# Side-chain substitutions in a nanobody against a Veillonella AMP-binding enzyme

The target is an AMP-binding enzyme from Veillonella.

Target sequence, possibly a single domain: MELYLQSLQGVSEVAIIDIADEIRGEDYVVYMVLDGEARLSEVIELLHNKRPPVEWPKAIIEIPVLPLTECSKVDKRKLKEWYNKG

Starting nanobody, numbered sequentially rather than by an antibody scheme: QVQLVETGGGLVQAGGSLRLSCAASGNISSLFRMGWYRQAPGKQRELVAAIFINGDTAYADSVQGRFTISRDNAKNAVYLQMNSLTPEDTAVYFCNAETRKDGIYVNDYQYWGQGTQVTVSS

Co-folded model of the target and the binder:
């Protein structure tokens, strides 16, 4: 899924976090940075038209920039904090 | 349902400042991310600032250091302080809020304001 979403026109960066789901066992959330050539609604519509519902993420969230660690890697802990309330 | 109303747009000279306000009404307890988008003539809408439920903020490179998003829970309001404005900042600015819901349709529960025009003259 990450490679597929990264390949879409207008998608600049993609990051995925795993989340627990008691009903489905495991689920995931997608964060995206868009470059102004695509809108989030267009990406969601394309996903819904091209991929079956079983493959869909729990959410796709647009952000202006990916959070990075001091080592310049994607800070997935911060991404999880942004999704969870506490 | 949540309703969002933007205010504070207008005409300003380059180098000037504006503060946009977004008043939220209705049940806002489920909102987890609010943001400001802008749309310049002939361009797609872009996200310039976001504030998350834990209070963290994020900004597009083009506005980093000049724009500040903040939230006032007592007034049910989100603000965008815009400093050092340039003509490239001219756009309609939209307030946006996302809710978190169980299921795979979180983004189908977005709320948008009507937009407020910001015009920066040289």
């Amino acid at each position: 899924m990450e490679l597929y979403l990264q390949s879409l026109q207008g998608v600049s960066e993609v990051a995925i976090i795993d989340i627990a789901d008691e009903i489905r066992g495991e689920d995931y959330v997608v964060y995206m940075v868009l470059d102004g050539e695509a809108r989030l609604s267009e990406v969601i519509e394309l996903l819904h038209n091209k991929r079956p519902p079983v493959e869909w993420p729990k959410a796709i969230i647009e952000i202006p920039v990916l959070p990075l660690t001091e080592c310049s890697k994607v800070d997935k802990r911060k991404l999880k904090e942004w999704y969870n309330k506490g | 349902q949540v309703q969002l109303v933007e205010t504070g747009g207008g005409l300003v000279q380059a180098g000037g400042s504006l503060r946009l306000s977004c008043a939220a009404s209705g049940n806002i307890s489920s909102l987890f991310r609010m943001g400001w988008y802008r749309q310049a003539p002939g361009k797609q809408r872009e996200l310039v600032a976001a504030i998350f439920i834990n209070g963290d903020t994020a900004y597009a490179d083009s506005v980093q250091g000049r724009f500040t998003i903040s939230r006032d829970n007592a007034k049910n309001a989100v603000y965008l302080q815009m400093n050092s404005l340039t003509p490239e900042d001219t756009a309609v600015y939209f307030c946006n809020a996302e809710t978190r819901k169980d299921g795979i349709y979180v983004n189908d529960y977005q709320y948008w304001g009507q937009g407020t025009q910001v015009t920066v003259s040289s």

However plausible they look, all structures and binding effects here are computed, not measured.

## 1. N107D

The starting design is our first parent. Its N107, in CDR3, hydrogen-bonds to the backbone of target I60. Mutant N107D is predicted to behave much like the parent and is not kept. The aspartate has no stable contact with the target, which suggests that the original hydrogen bond is worth little.

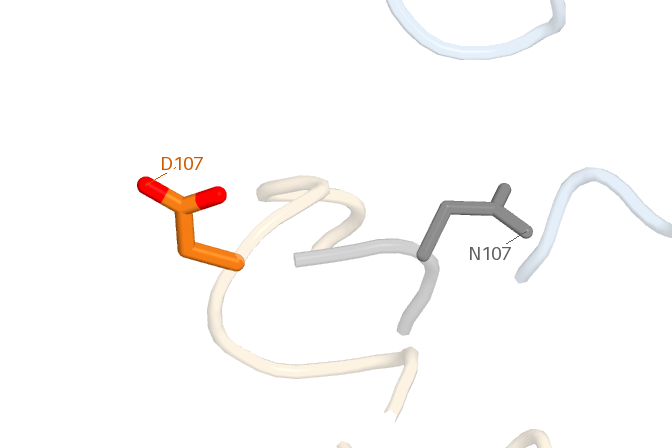
N107D, with the old binder laid onto the new pose: the old side chain is gray and the new one orange, while target residues, otherwise blue, are too distant to draw. In every panel, a dashed line is a polar contact in that particular model; the discussion ignores those that don't recur across predictions.

## 2. D56S and I104T

In CDR2, D56 forms a salt bridge with target K78, sits near E81, and both touches and hydrogen-bonds to W82. In CDR3, I104 rests against target W56 and P57. With D56S and I104T in place, predicted binding falls steeply. The mutant cannot be placed reliably on the target, and either substitution could be responsible.

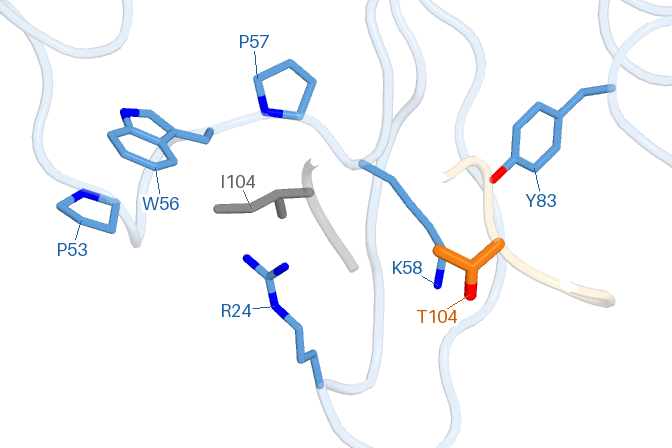
I104T laid onto the parent's pose, near target P53, W56, P57 and K58.

## 3. R33K

R33, in the nanobody's CDR1, hydrogen-bonds to the backbone of target E62. The binder bearing R33K is expected to stick far less well than the parent. No convincing complex emerges. Since lysine keeps the charge, the reach and hydrogen-bonding geometry of arginine probably matter.

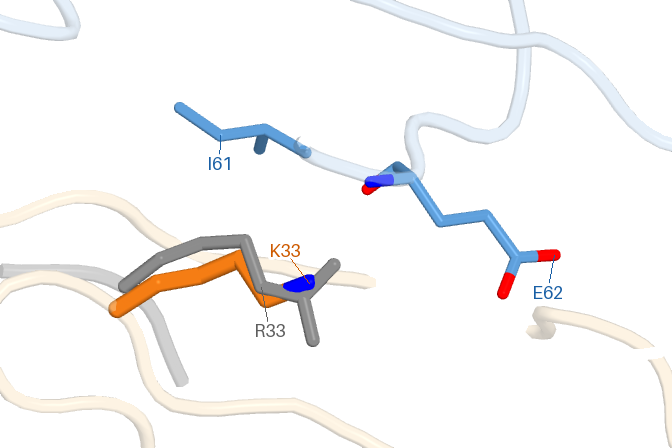
R33K laid onto the parent's pose, beside target I61 and E62.

## 4. E98Q

E98, in CDR3, only grazes target L40 and I61. Compared with the parent, the E98Q mutant shows a gain in predicted affinity, and it becomes the new parent. The glutamine lies against target I61 and hydrogen-bonds to the I60 backbone, while nanobody F32 picks up target Y83. A neutral amide likely suits this spot because it can donate a hydrogen bond and costs less to bury than a carboxylate.

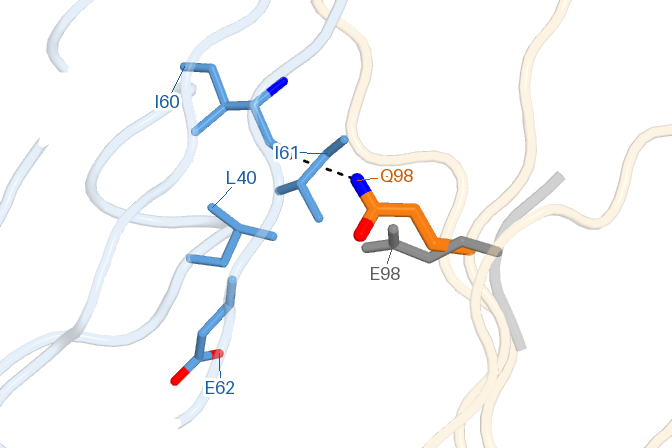
E98Q with target L40, I60, I61 and E62.

## 5. N54D

N54, in CDR2, makes only glancing contact with target E81, W82 and K85. In the prediction, N54D appears to impair binding severely. The mutant has no trustworthy pose, so repulsion between the new carboxylate and target E81 is only a possible explanation.

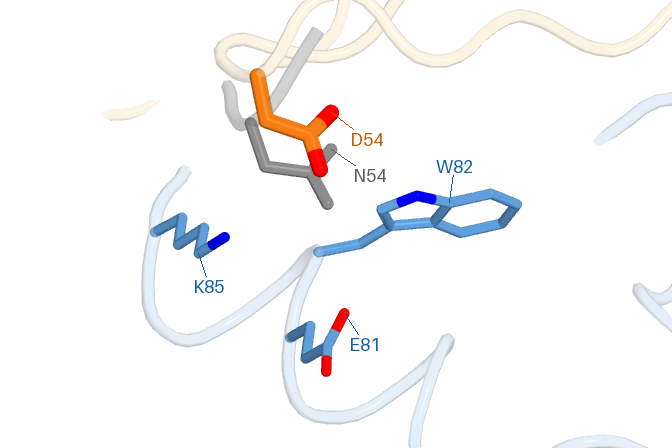
N54D with target E81, W82 and K85.

## 6. R100L

R100, in CDR3, leans on target Y83 and hydrogen-bonds to its backbone. R100L is computed to be strongly unfavorable for binding. The nanobody's placement becomes uncertain. Leucine cannot make a side-chain hydrogen bond, and this parent may depend on that one.

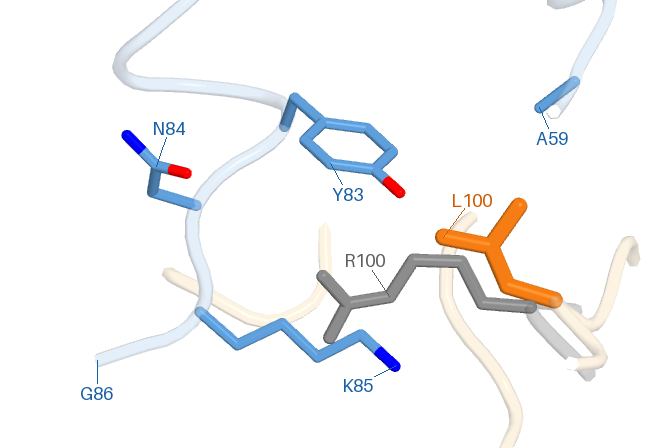
R100L with target A59 and Y83 through G86.

## 7. Y59F

The nanobody's Y59, in CDR2, just brushes target P64 and V65. Mutant Y59F is modelled as equivalent to the parent and is not carried forward. Phenylalanine makes the same marginal contacts, so the hydroxyl seems to add little at the interface.

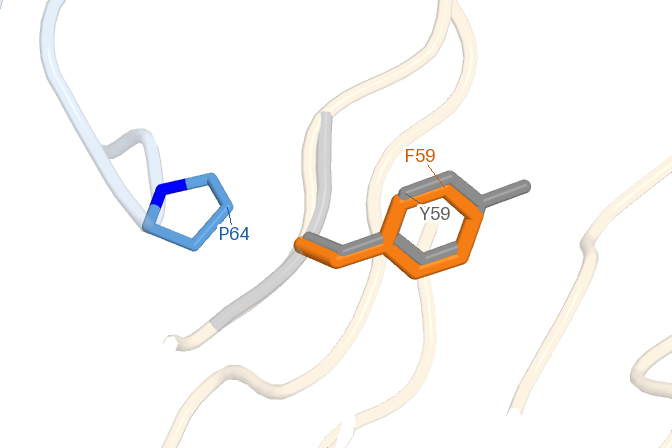
Y59F beside target P64.

## 8. F32V

F32, in CDR1, sits against target I61 and Y83. With F32V in place, predicted binding rises sharply, and this mutant takes over as parent.

Valine keeps both partners, but the pose shifts. Nanobody R33 now meets target I61, and nanobody N54 meets target E81 and W82. In exchange, CDR3's Q98 loses its hydrogen bond to target I60, and R100 loses its packing and backbone hydrogen bond with target Y83. The smaller side chain probably lets the nanobody settle into a better overall fit.

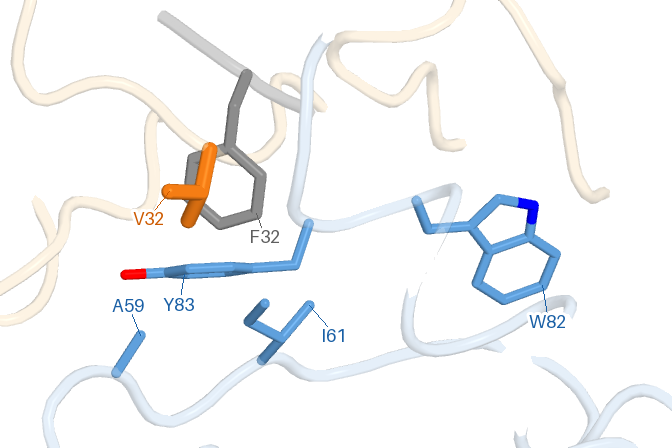
F32V with target A59, I61, W82 and Y83.

## 9. K101R

K101, in CDR3, lies along target W56, P57 and K58, with backbone hydrogen bonds to K58 and the like charge of R24 nearby. Relative to the parent, K101R shows essentially no change in predicted affinity and is set aside. Arginine adds hydrogen bonds to the target backbone at P53, W56 and P57 but remains close to R24. Those bonds may merely replace ones made with water.

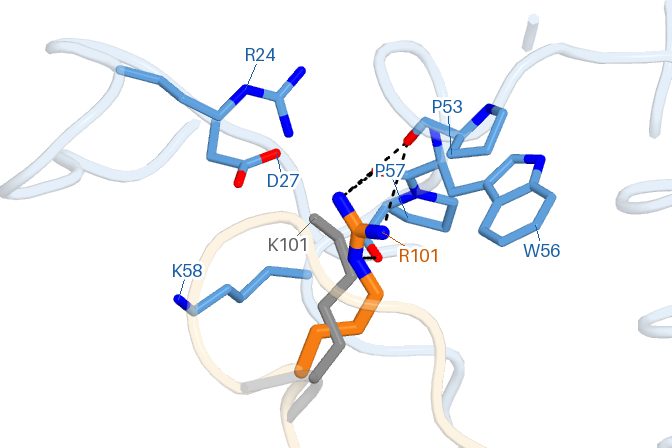
K101R with target R24, D27, P53, W56, P57 and K58.

## 10. F52W

F52, in CDR2, nestles against target I63 and W82. The binder bearing F52W is predicted to hold the target far more weakly than the parent does. Tryptophan keeps both partners, and nanobody R100 regains its earlier contacts with target Y83, but nanobody R33 and N54 lose the packing that came with F32V. The larger ring seems to undo part of that fit.

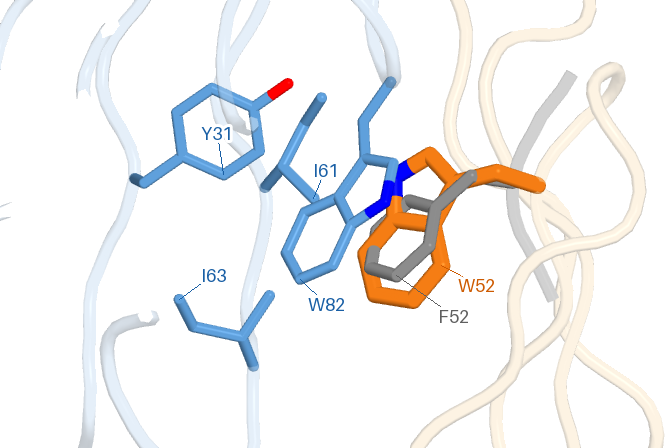
F52W with target Y31, I61, I63 and W82.

## 11. Q98R

In the current parent, Q98 contacts target I61 and hydrogen-bonds to the E62 backbone. Q98R appears to weaken modelled binding greatly. No dependable pose is found. Arginine may be too long, and the earlier glutamate hints that charge of either sign is less welcome here than an amide.

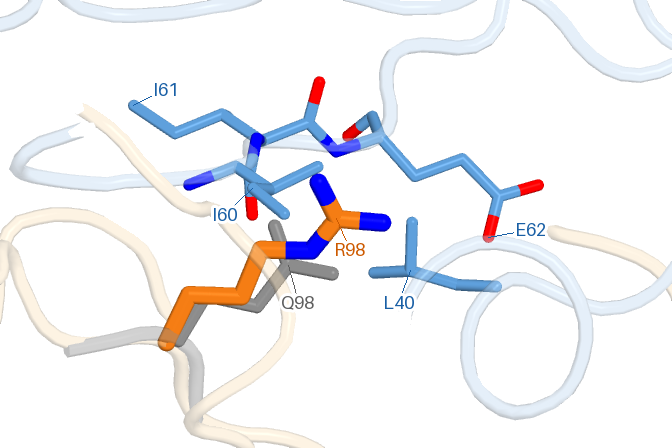
Q98R laid onto the parent's pose, near target L40, I60, I61 and E62.

## 12. R33Y

Nanobody R33 now touches target I61 as well as bonding to the E62 backbone. R33Y is predicted to be highly unfavorable for binding. As with lysine, the complex is poorly defined. A rigid ring presumably cannot follow arginine's path to that backbone.

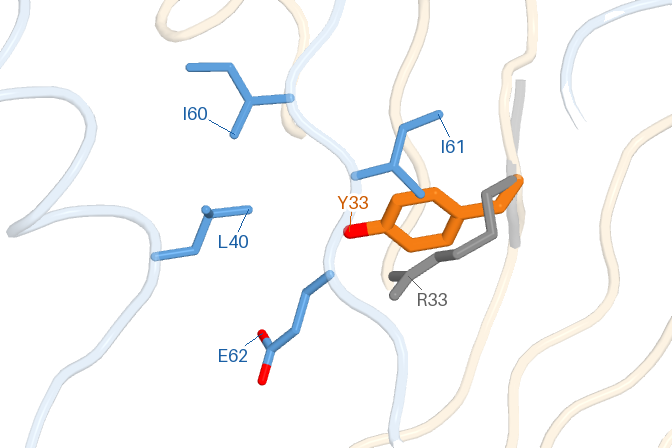
R33Y laid onto the parent's pose, near target L40, I60, I61 and E62.

## 13. I53R and R100L

I53, in CDR2, lies against target Y83, N84 and K85. Nanobody R100 now contacts target K58 and hydrogen-bonds to Y83. The double mutant behaves as an improved binder in the prediction, and both substitutions go forward.

R53 keeps the isoleucine's partners and adds hydrogen bonds to the target backbone at Y83 and W82, the latter through its own backbone. L100 rests on target K58 and Y83. R100L alone fares badly in mutant 6, so either R53 or the intervening pose shift may make leucine acceptable. Neither substitution can be given the credit separately.

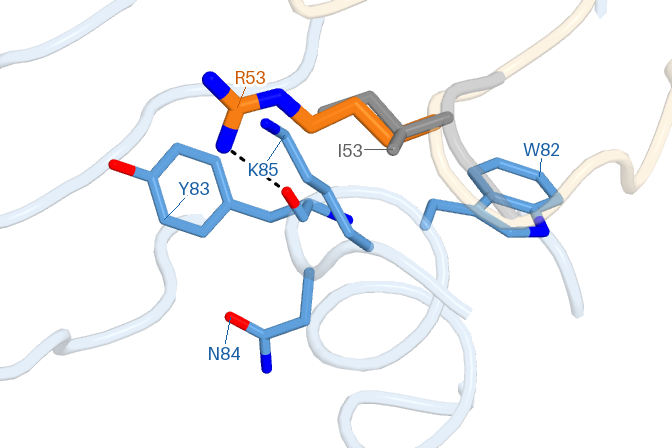
I53R with target W82, Y83, N84 and K85.

## 14. N54D

Nanobody N54 now sits against target E81 and W82 and hydrogen-bonds to the E81 backbone. With N54D in place, predicted binding stays about level, and the parent is retained. Aspartate keeps the packing, loses the hydrogen bond and lies near the charge of target E81, while nanobody D56 is no longer close to it. One repulsion may replace another. The contrast with mutant 5 shows how much an outcome can depend on the parent.

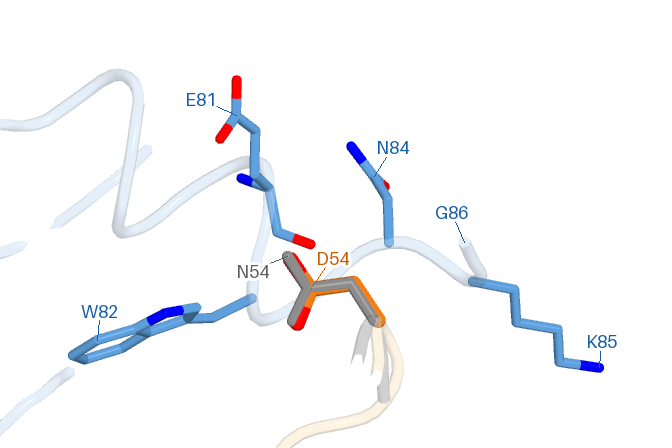
N54D with target E81, W82, N84, K85 and G86.

## 15. F52Y

Nanobody F52 still contacts target I63 and W82. The binder bearing F52Y is expected to stick much more poorly than the parent. Tyrosine touches the same residues, so the contacts do not explain the loss. Taken with F52W, it suggests a snug nonpolar site that tolerates neither extra bulk nor a polar group.

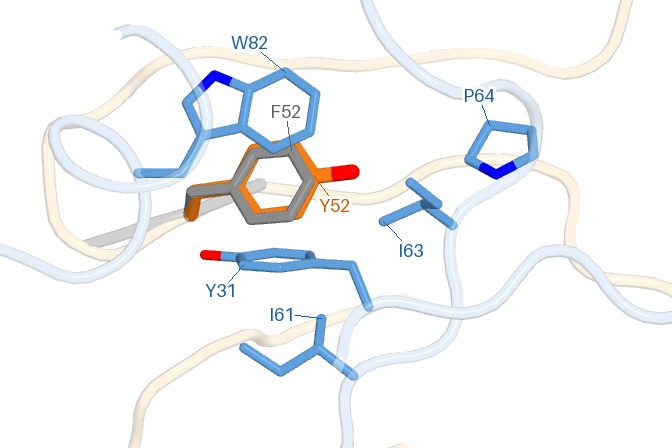
F52Y with target Y31, I61, I63, P64 and W82.

## 16. V32Y

The parent's V32 touches target I61 and Y83. Against that parent, the V32Y mutant shows a large loss of computed affinity. It adopts no clear binding mode. Valine also outperforms phenylalanine here, so an aromatic ring is probably too bulky for the preferred fit.

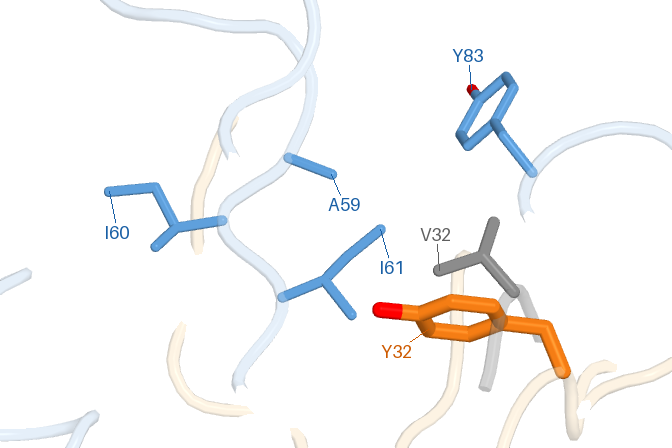
V32Y with target A59, I60, I61 and Y83.

## 17. R53G and Y109Q

Nanobody R53 engages target W82 through K85. Y109, in CDR3, lies among target I44, P57, A59 and I60 and hydrogen-bonds to the P57 backbone. Together, R53G and Y109Q appear to impair predicted binding badly.

Glycine scarcely reaches target K85, glutamine finds no lasting partner, and nanobody N54 lets go of target E81 and W82. New contacts from CDR3's Q98, L100 and Y105 do not compensate. Two patches seem weakened at once, and their shares cannot be separated.

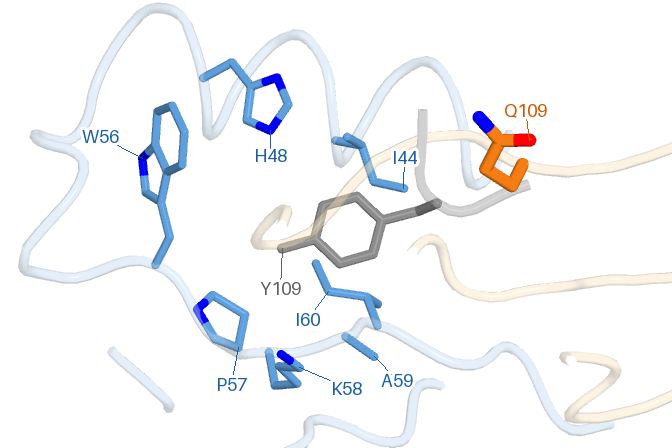
Y109Q with target I44, H48 and W56 through I60.

## 18. Q98I and T99Y

In CDR3, Q98 holds target I61 and the E62 backbone, while T99 only skims target K58 and A59. Pairing Q98I with T99Y is modelled as very unfavorable for binding. There is no reliable complex to inspect. Losing the amide, crowding by the tyrosine, or both could account for it.

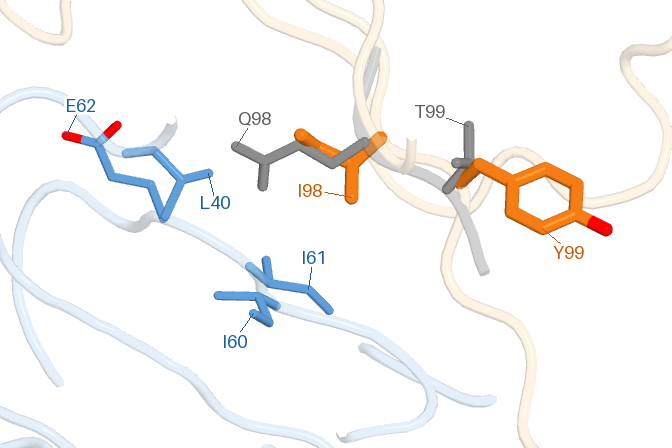
Q98I and T99Y laid onto the parent's pose, near target L40, I60, I61 and E62.

## 19. A58F and L100D

Nanobody A58, in CDR2, touches target P64, and nanobody L100 touches target K58 and Y83. The double mutant is predicted to be a compromised binder and is not kept. F58 reaches target I63 and W82 as well as P64, D100 adds a hydrogen bond to target Y83, and nanobody F52 gains target I61. However, framework L47 loses target E62, I63 and P64. The new ring may displace L47, or burying aspartate may be costly.

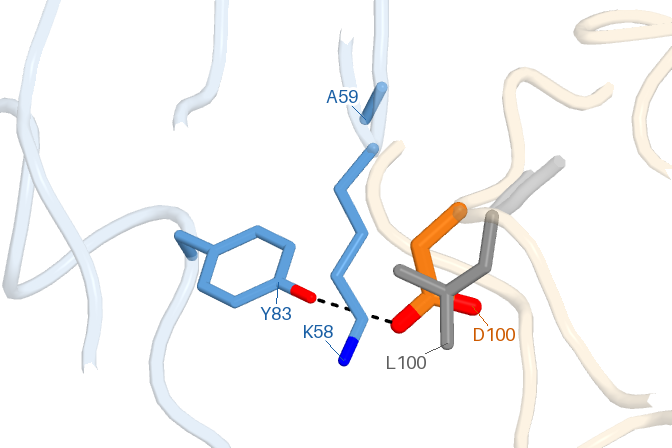
L100D with target K58, A59 and Y83.

## The resulting design and what the target wants

The best design is mutant 13, which carries F32V, I53R, E98Q and R100L and is predicted to bind far better than the starting nanobody, with a confidently modelled interface.

Final sequence: QVQLVETGGGLVQAGGSLRLSCAASGNISSLVRMGWYRQAPGKQRELVAAIFRNGDTAYADSVQGRFTISRDNAKNAVYLQMNSLTPEDTAVYFCNAQTLKDGIYVNDYQYWGQGTQVTVSS

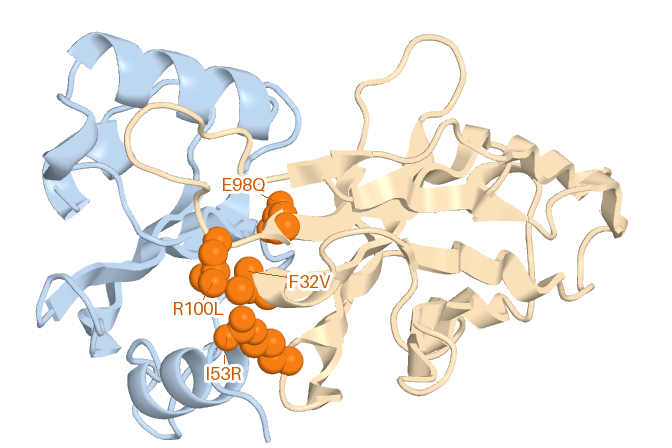
The whole final complex, with the target pale blue, the nanobody pale orange and the side chains that differ from the start as orange spheres.

The predictions favor a binder that covers the target's A59 to E62 strand, the adjoining I63 and P64, and the helix end at W82 and Y83. Around target I61, they prefer a compact valine at nanobody position 32, with arginine at 33 and neutral glutamine at 98 both bonding to the target's E62 backbone. Against target I63 and W82, they prefer phenylalanine at 52. Around target Y83, arginine at 53 and leucine at 100 are favored as a pair.

The nanobody's D56 and Y109 look worth keeping, though each is changed only alongside another residue. Framework Y37 and L47 also contribute contacts but are never substituted. Nanobody positions 59, 101 and 107 accept conservative substitutions without predicted gain.

On the nanobody, the predictions argue against aromatic rings at 32, lysine or tyrosine at 33, larger or more polar rings at 52, and charge at 98. Aspartate at 54 is neutral at best. Extra hydrogen bonds do not guarantee better predicted binding, and a substitution deserves a fresh look once its neighbors or the pose have changed.